Side-chain changes in a nanobody modelled against a HicB family protein

The target was a putative RNase H-like HicB family nuclease from Bacillota: MAIRRFTAAIAREGKWYVARSLEVEVTSQGETLEEALTNLKEALELYFEDEKIPENFQTPIIAPLEVNICNG

The starting binder was this nanobody: QVQLVESGGGLVQAGGSLTLSCVASGRTSSIFAMGWFRQAPGKEREFVAAIIWRSGNTNYADSVKGRFTISRDDAKNTVYLQMNSLKPEETAVYYCAAARPGGLPYEPEGYDYWGQGTQVTVSS

In silico complex, binder last:
């Protein structure tokens, strides 16, 4: 049993907060930010019960982008 | 591989109550969440309630909050839906579903395994 740090990206989608891990393809949701993170944590813990934990997690980089969107 | 069997559906008068049961079997140790969904004739399958298996955290569709309760029995790999104060518009086939980790637990698309469904009919 080991504590590992993961990075969650969170967005509001309708009435739900959707939380996505950046390190693996695991997502969850909740009615509040805290619930979404709690559910994501449980999903990650269960996911790694059957998966080998990577020996070296690299910290994701979060970068905003400016994109020109042409709506005709 | 997980198999799900629903039971407890039937005919009930408006204002009445029913309890649905769903028994999971197979590789149940991989289940992240279990939930109930319903589909009325001519409509899309919609979220009703879900429970996150280990924590017991629950959530509900707004239309059923305060009237429906989802619960579990870990020893029997069983989830229940207690439905109180039933309304005619809640007539539908109710489906039990189970999800592996990775999908959205309050959306039908987040679920990997589905039961056959049980009919609930609420007469006015």

Both chains are numbered sequentially, with no antibody numbering scheme. The site spanned target strands carrying W16 and T27 to G30, and a helical face running from E35 to D50. The binder's CDR3 lay along the strands and reached the helix, which CDR1 and CDR2 also touched. All structures and outcomes were computed, and none was checked by experiment. Each variant was compared with its parent, the best design up to that point.

The first variant combined S29Q, N59Y, P105N and D112N. Binder N59 had packed on target W16 and hydrogen-bonded to E35, P105 had rested on target S28 and Q29, S29 had grazed target L46, and D112 had no steady contact. The variant was predicted to bind more readily and became the parent. Y59 extended the packing to target G30 and E31 and bonded to both E35 and N39, while N105 hydrogen-bonded to target Q29. These polar contacts probably helped, although no change was isolated.

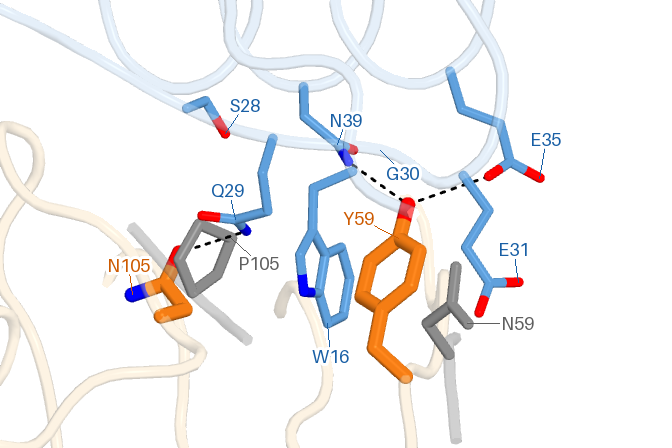
N59Y and P105N near target W16, Q29, E35 and N39, with old side chains gray, new ones orange and target residues blue. Each close-up shows one of several predicted models, with close polar atoms joined by dashes; the discussion ignores those that don't recur across predictions.

F32Y, I52T, R54L and Y106K came next. Binder F32 and I52 had packed on the target helix, R54 had paired with target E49, and Y106 had contacted target E13, W16 and Q29. With these changes, the modelled grip was far worse. No reliable pose emerged, so the losses could not be traced.

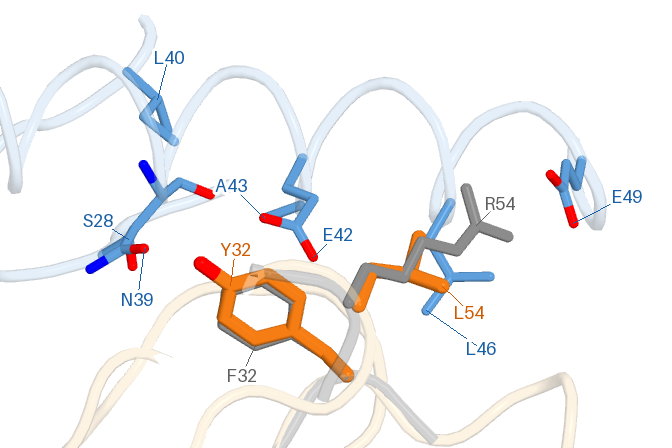
F32Y and R54L, laid onto the parent's pose, near target E42, A43 and E49.

I31V, S55A and N105R altered residues that had, respectively, brushed target L46, made a backbone hydrogen bond to E42 and bonded to Q29. The complex was expected to be far less stable. It had no dependable structure, leaving the cause open.

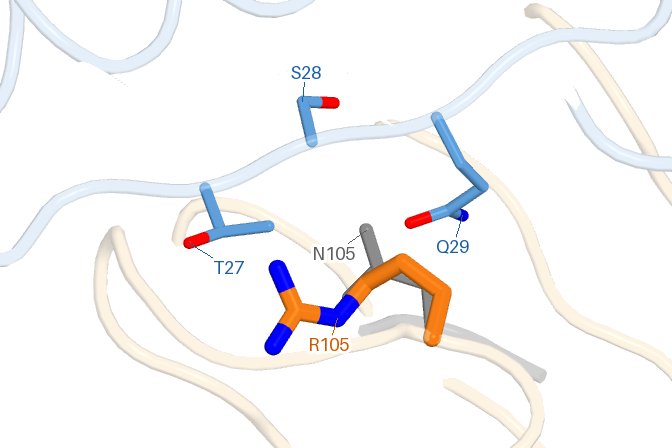
N105R beside target T27, S28 and Q29.

F32D, Y59F and G102N replaced the binder's ring on target N39, E42 and A43, its tyrosine bonded to E35 and N39, and a glycine skimming E25 to T27. According to the prediction, this variant bound far worse than the parent. F59 still packed on target W16 but lacked the hydroxyl and its bonds. D32 touched target A43 and L46, bringing a negative charge to an already acidic helix. Either effect could have been costly.

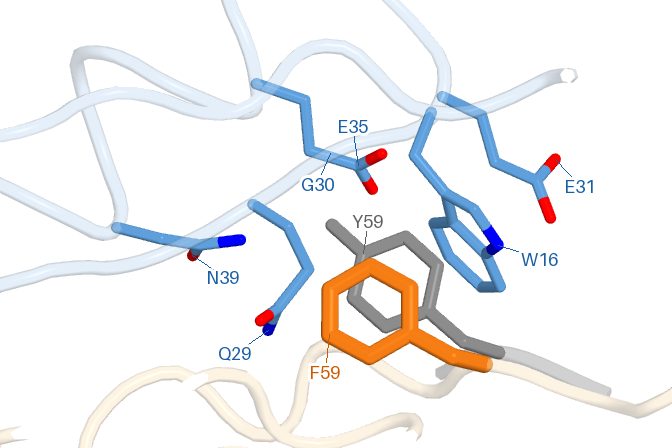
Y59F among target W16, E35 and N39.

N105R was then made alone, replacing the asparagine that packed on and bonded to target Q29. It rendered the binder far less potent in the prediction, with no trustworthy pose. Arginine may be too long for this close contact, and it could by itself account for the earlier result with I31V and S55A.

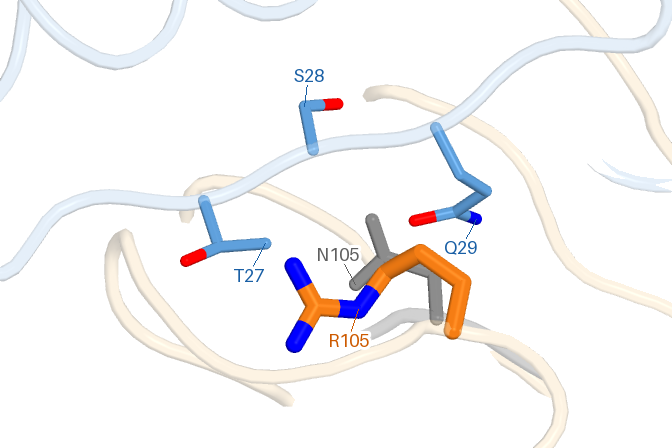
N105R on its own, near target Q29.

I52Q changed a CDR2 residue that packed on target N39. Computed binding was greatly diminished. Q52 still touched N39, but binder F32 lost that residue, framework F47 left target W16, and binder S55 lost its bond to E42. The longer, polar side chain apparently disturbed the surrounding fit.

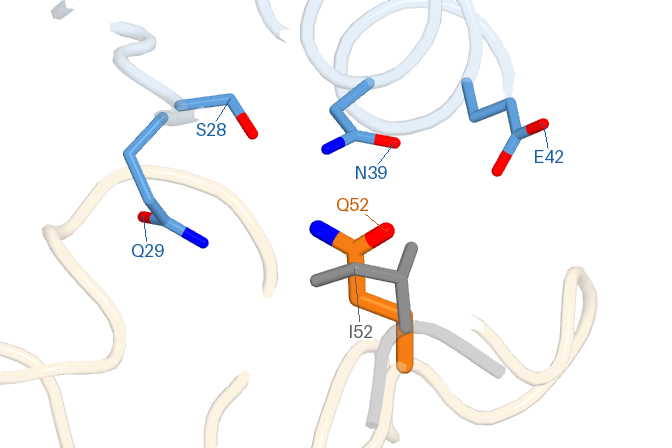
I52Q near target Q29, N39 and E42.

I52Q reappeared with S30Y, Y59H and Y106F. Binder S30 had lain lightly against target L46 and D50, while both tyrosines had packed on target W16 and made hydrogen bonds. The variant was predicted to bind far less readily and found no convincing pose. Since I52Q was damaging alone, little could be inferred about the rest.

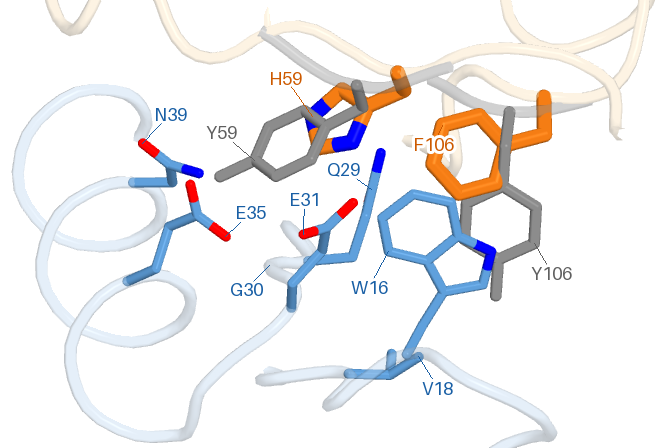
Y59H and Y106F around target W16, Q29 and E35.

S30A, Y59D, P101L and Y106F revisited that serine and both tyrosines, and also replaced the proline seated on target A43, L46 and Y47. The predicted grip was far worse, and the binder could not be placed reliably. An aspartate near target E31 and E35 may have been repelled, but it was not tested separately.

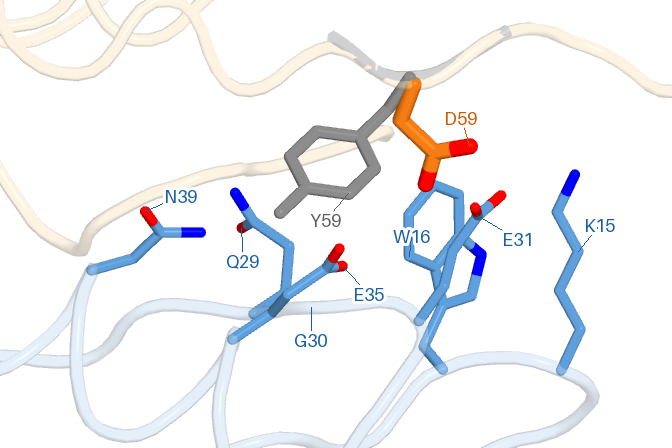
Y59D, laid onto the parent's pose, near target W16, E31 and E35.

P101R altered only the proline on target A43, L46 and Y47. With this change, the complex was expected to be less stable. R101 formed a salt bridge with target E51, and binder R100 gained one with D50, but position 101 lost its packing. Exposed charge pairs seemingly could not repay the loss of a compact ring on a hydrophobic patch.

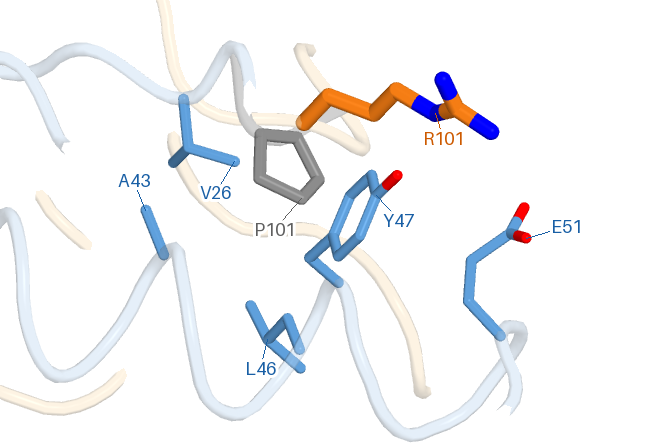
P101R near target A43, L46, Y47 and E51.

F32H, R54K, N105S and Y106R changed the binder's contacts with the helix around target E42 and E49 and with the strands at W16 and Q29. The prediction put binding far below the parent's. Without a credible pose, it was unclear whether losing the hydrophobic rings or altering the polar contacts mattered more.

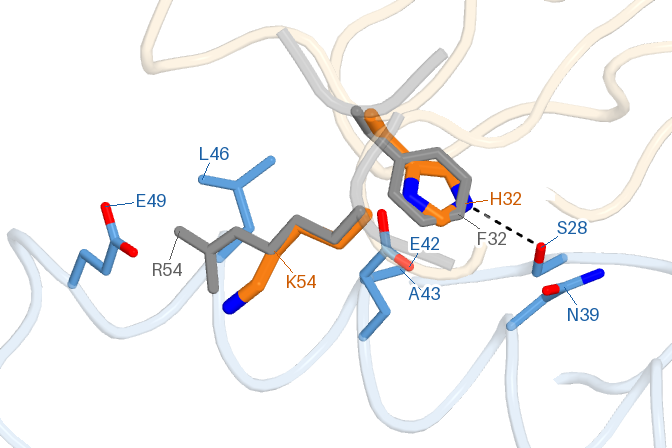
F32H and R54K near target N39, E42 and E49.

G103Q added a side chain where CDR3 lightly touched target T27, S28 and Q29. It left the binder about equally potent in the model, and the parent was retained. Q103 only grazed target T27 and Q29, suggesting room for a side chain but little for glutamine to gain.

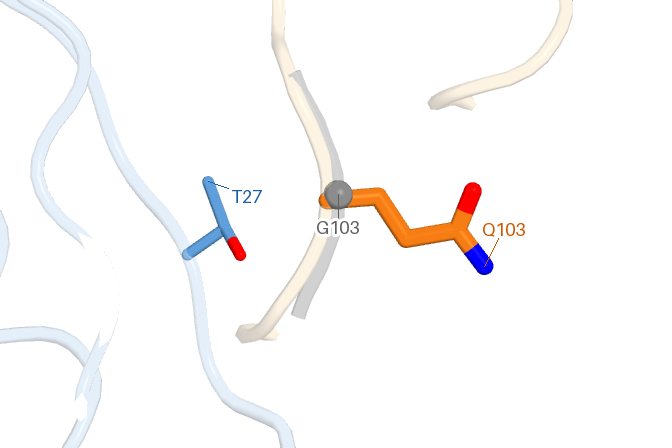
G103Q beside target T27.

G103Q was next joined by Y59H, G102E and N105Y. Both glycines had skimmed the target around T27, Y59 had bonded to target E35 and N39, and N105 to Q29. Computed binding was sharply diminished, with no settled pose. As G103Q was tolerated alone, the other changes were likelier causes, perhaps through lost hydrogen bonds or a glutamate near target E25.

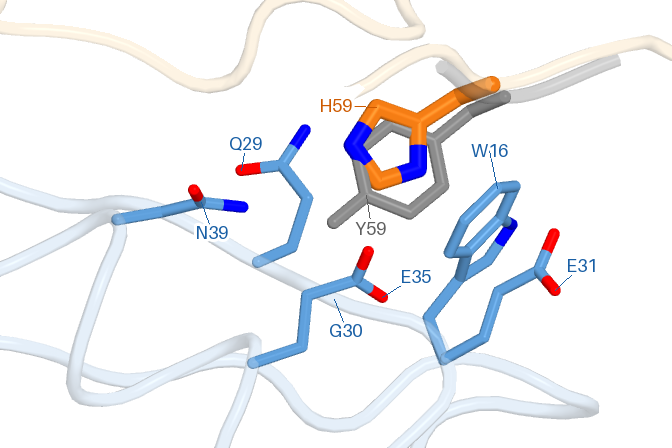
Y59H near target W16, E35 and N39.

I52Y, L104T and N105S replaced residues packed on target N39, on V18 and T27, and on Q29, respectively. The variant was predicted to bind less readily. Y52 gained hydrogen bonds to target Q29 and S105 kept those of the asparagine, but the smaller T104 made only glancing contact. As with I52Q, binder F32 left target N39 and F47 left W16, so the new bonds may have come at the expense of packing.

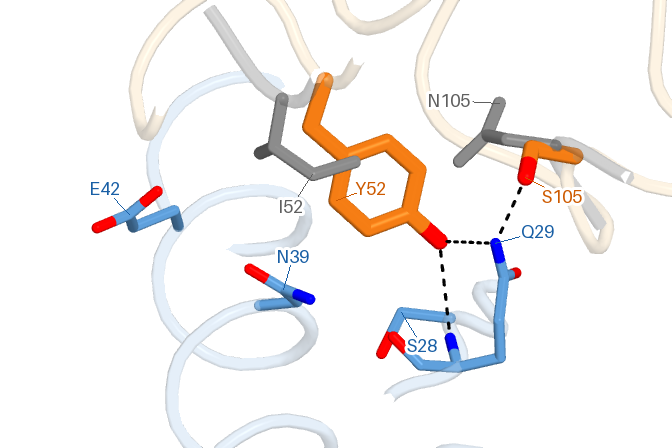
I52Y and N105S near target S28, Q29 and N39.

S55G removed the side chain of a CDR2 residue whose backbone bonded to target E42. With it, the binder was predicted to grip better, and this variant became the parent. G55 kept the same bond, so the contacts did not explain the gain. Glycine may have let the loop turn with less strain.

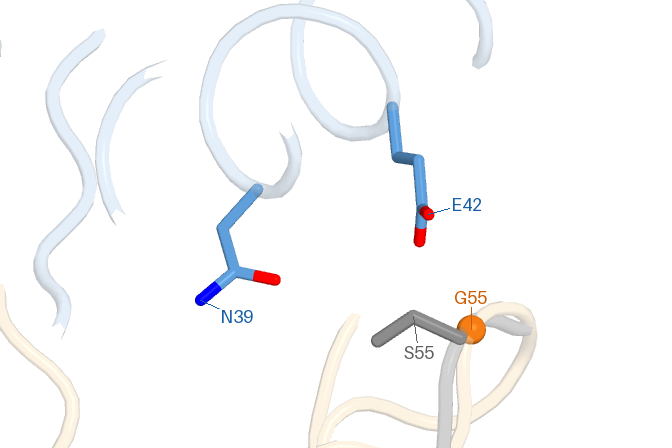
S55G near target N39 and E42.

L104W enlarged the binder's leucine on target V18 and T27. The resulting complex was expected to be far less stable and could not be modelled with confidence. The indole was probably too bulky for a spot that leucine fitted.

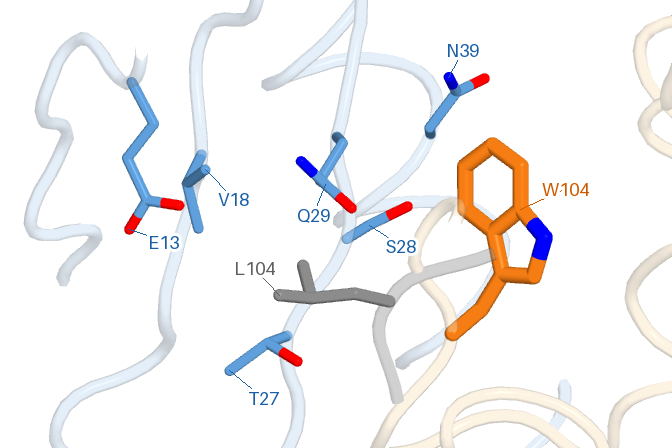
L104W among target E13, V18, T27 and Q29.

R27I, N57R and G103H were made together. Binder R27 had formed a salt bridge with target D50, N57 had hydrogen-bonded to N39, and G103 had brushed T27 to Q29. According to the prediction, the variant bound better than the parent, which it replaced. I27 made no steady contact, but binder S30 gained packing on target L46 and a bond to D50. R57 packed on target T38, and H103 bonded backbone to backbone with T27. These gains may have outweighed the lost bridge and bond, although credit could not be divided.

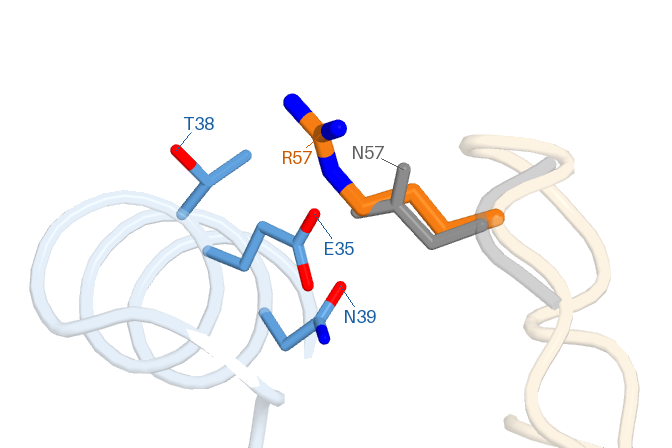
N57R near target E35, T38 and N39.

S30G, R57F and L104F altered the binder's contacts with target L46 and D50, with T38, and with V18 and T27. They made the binder far less potent in the prediction. F57 packed on target E35 and T38, but G30 lost the bonds to D50 and F104 lost the leucine's packing. The latter echoed L104W in suggesting that aromatic rings fit poorly there.

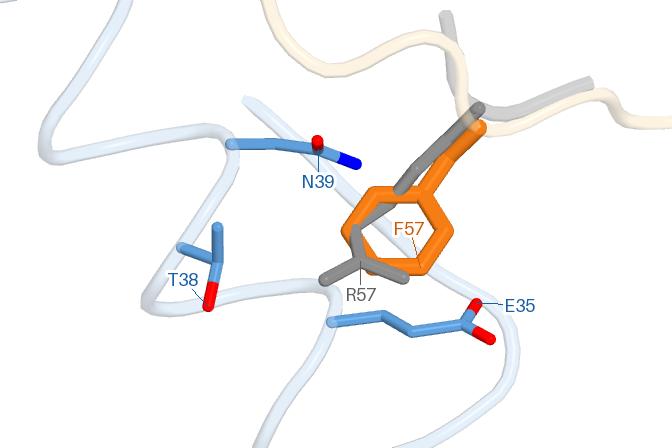
R57F near target E35, T38 and N39.

I52T, R54S, R100T and P101D followed. Binder I52 now touched the target only lightly and R100 had no steady contact, whereas R54 paired with target E49 and P101 packed on A43, L46 and Y47. Modelled binding was greatly diminished, and no reliable pose remained. Removing two arginines and adding an aspartate plausibly suited the acidic helix badly.

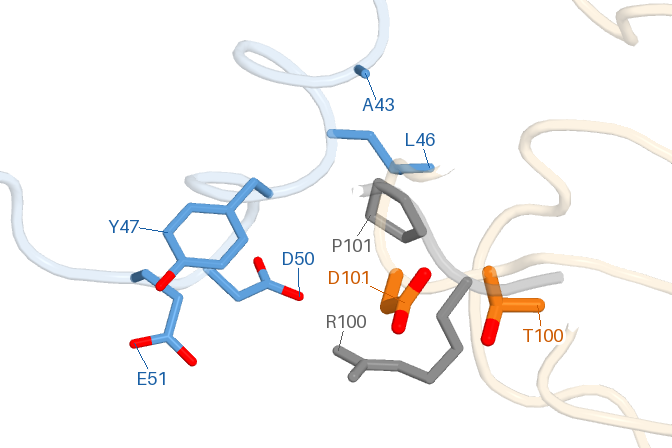
P101D and R100T near target L46, Y47, D50 and E51.

I31H changed a CDR1 residue that just reached target L46. The variant was predicted to bind far less readily. H31 packed on L46, and binder W53 gained contact with target A43 and L46, but binder S30 lost its packing on L46 and a bond to D50, and F32 left N39. The new packing apparently displaced more useful contacts.

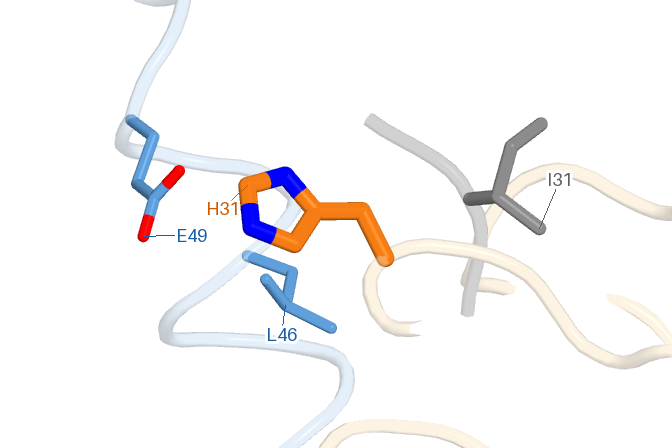
I31H near target L46 and E49.

The best design overall carried R27I, S29Q, S55G, N57R, N59Y, G103H, P105N and D112N. It was predicted to bind far better than the starting nanobody, with moderate confidence in its interface.

Its sequence was: QVQLVESGGGLVQAGGSLTLSCVASGITQSIFAMGWFRQAPGKEREFVAAIIWRGGRTYYADSVKGRFTISRDDAKNTVYLQMNSLKPEETAVYYCAAARPGHLNYEPEGYNYWGQGTQVTVSS

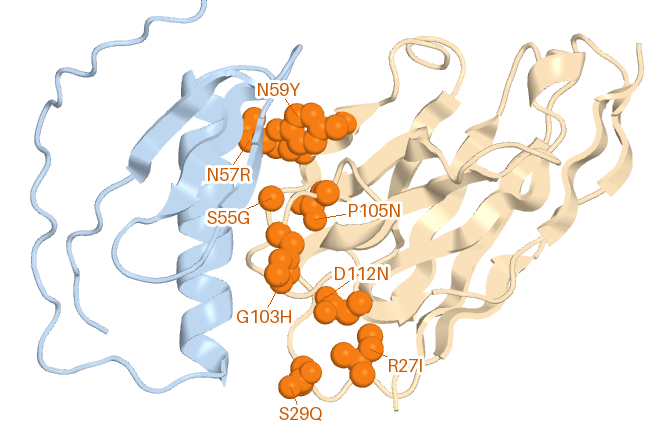
The final complex, with the target pale blue, the binder pale orange and the changed side chains as orange spheres.

Overall, the predictions favored well-fitted packing bordered by hydrogen bonds. On the strands, they favored binder L104 against target V18 and T27, a small polar residue such as N105 against Q29, and backbone bonds from binder positions 102 and 103 to T27. Binder Y59 and Y106 both packed on target W16, with Y59 also bonding to E35 and N39 and Y106 to E13. On the helix, the favored arrangement placed binder F32 and the compact P101 on target A43 and L46, S30 by D50, R54 by E49, R57 on T38 and G55 by E42. Framework F47 added packing on target W16, and binder D62 and K65 paired with target K15 and E31.

Single changes gave the firmest evidence. They favored glycine at binder position 55, tolerated glutamine at 103, and argued against histidine at 31, glutamine at 52, arginine at 101 or 105, and tryptophan at 104. Combined changes more tentatively discouraged acidic residues facing the target's carboxylates and the removal of either tyrosine's hydroxyl. New salt bridges or extra packing brought no predicted benefit where they displaced the core contacts.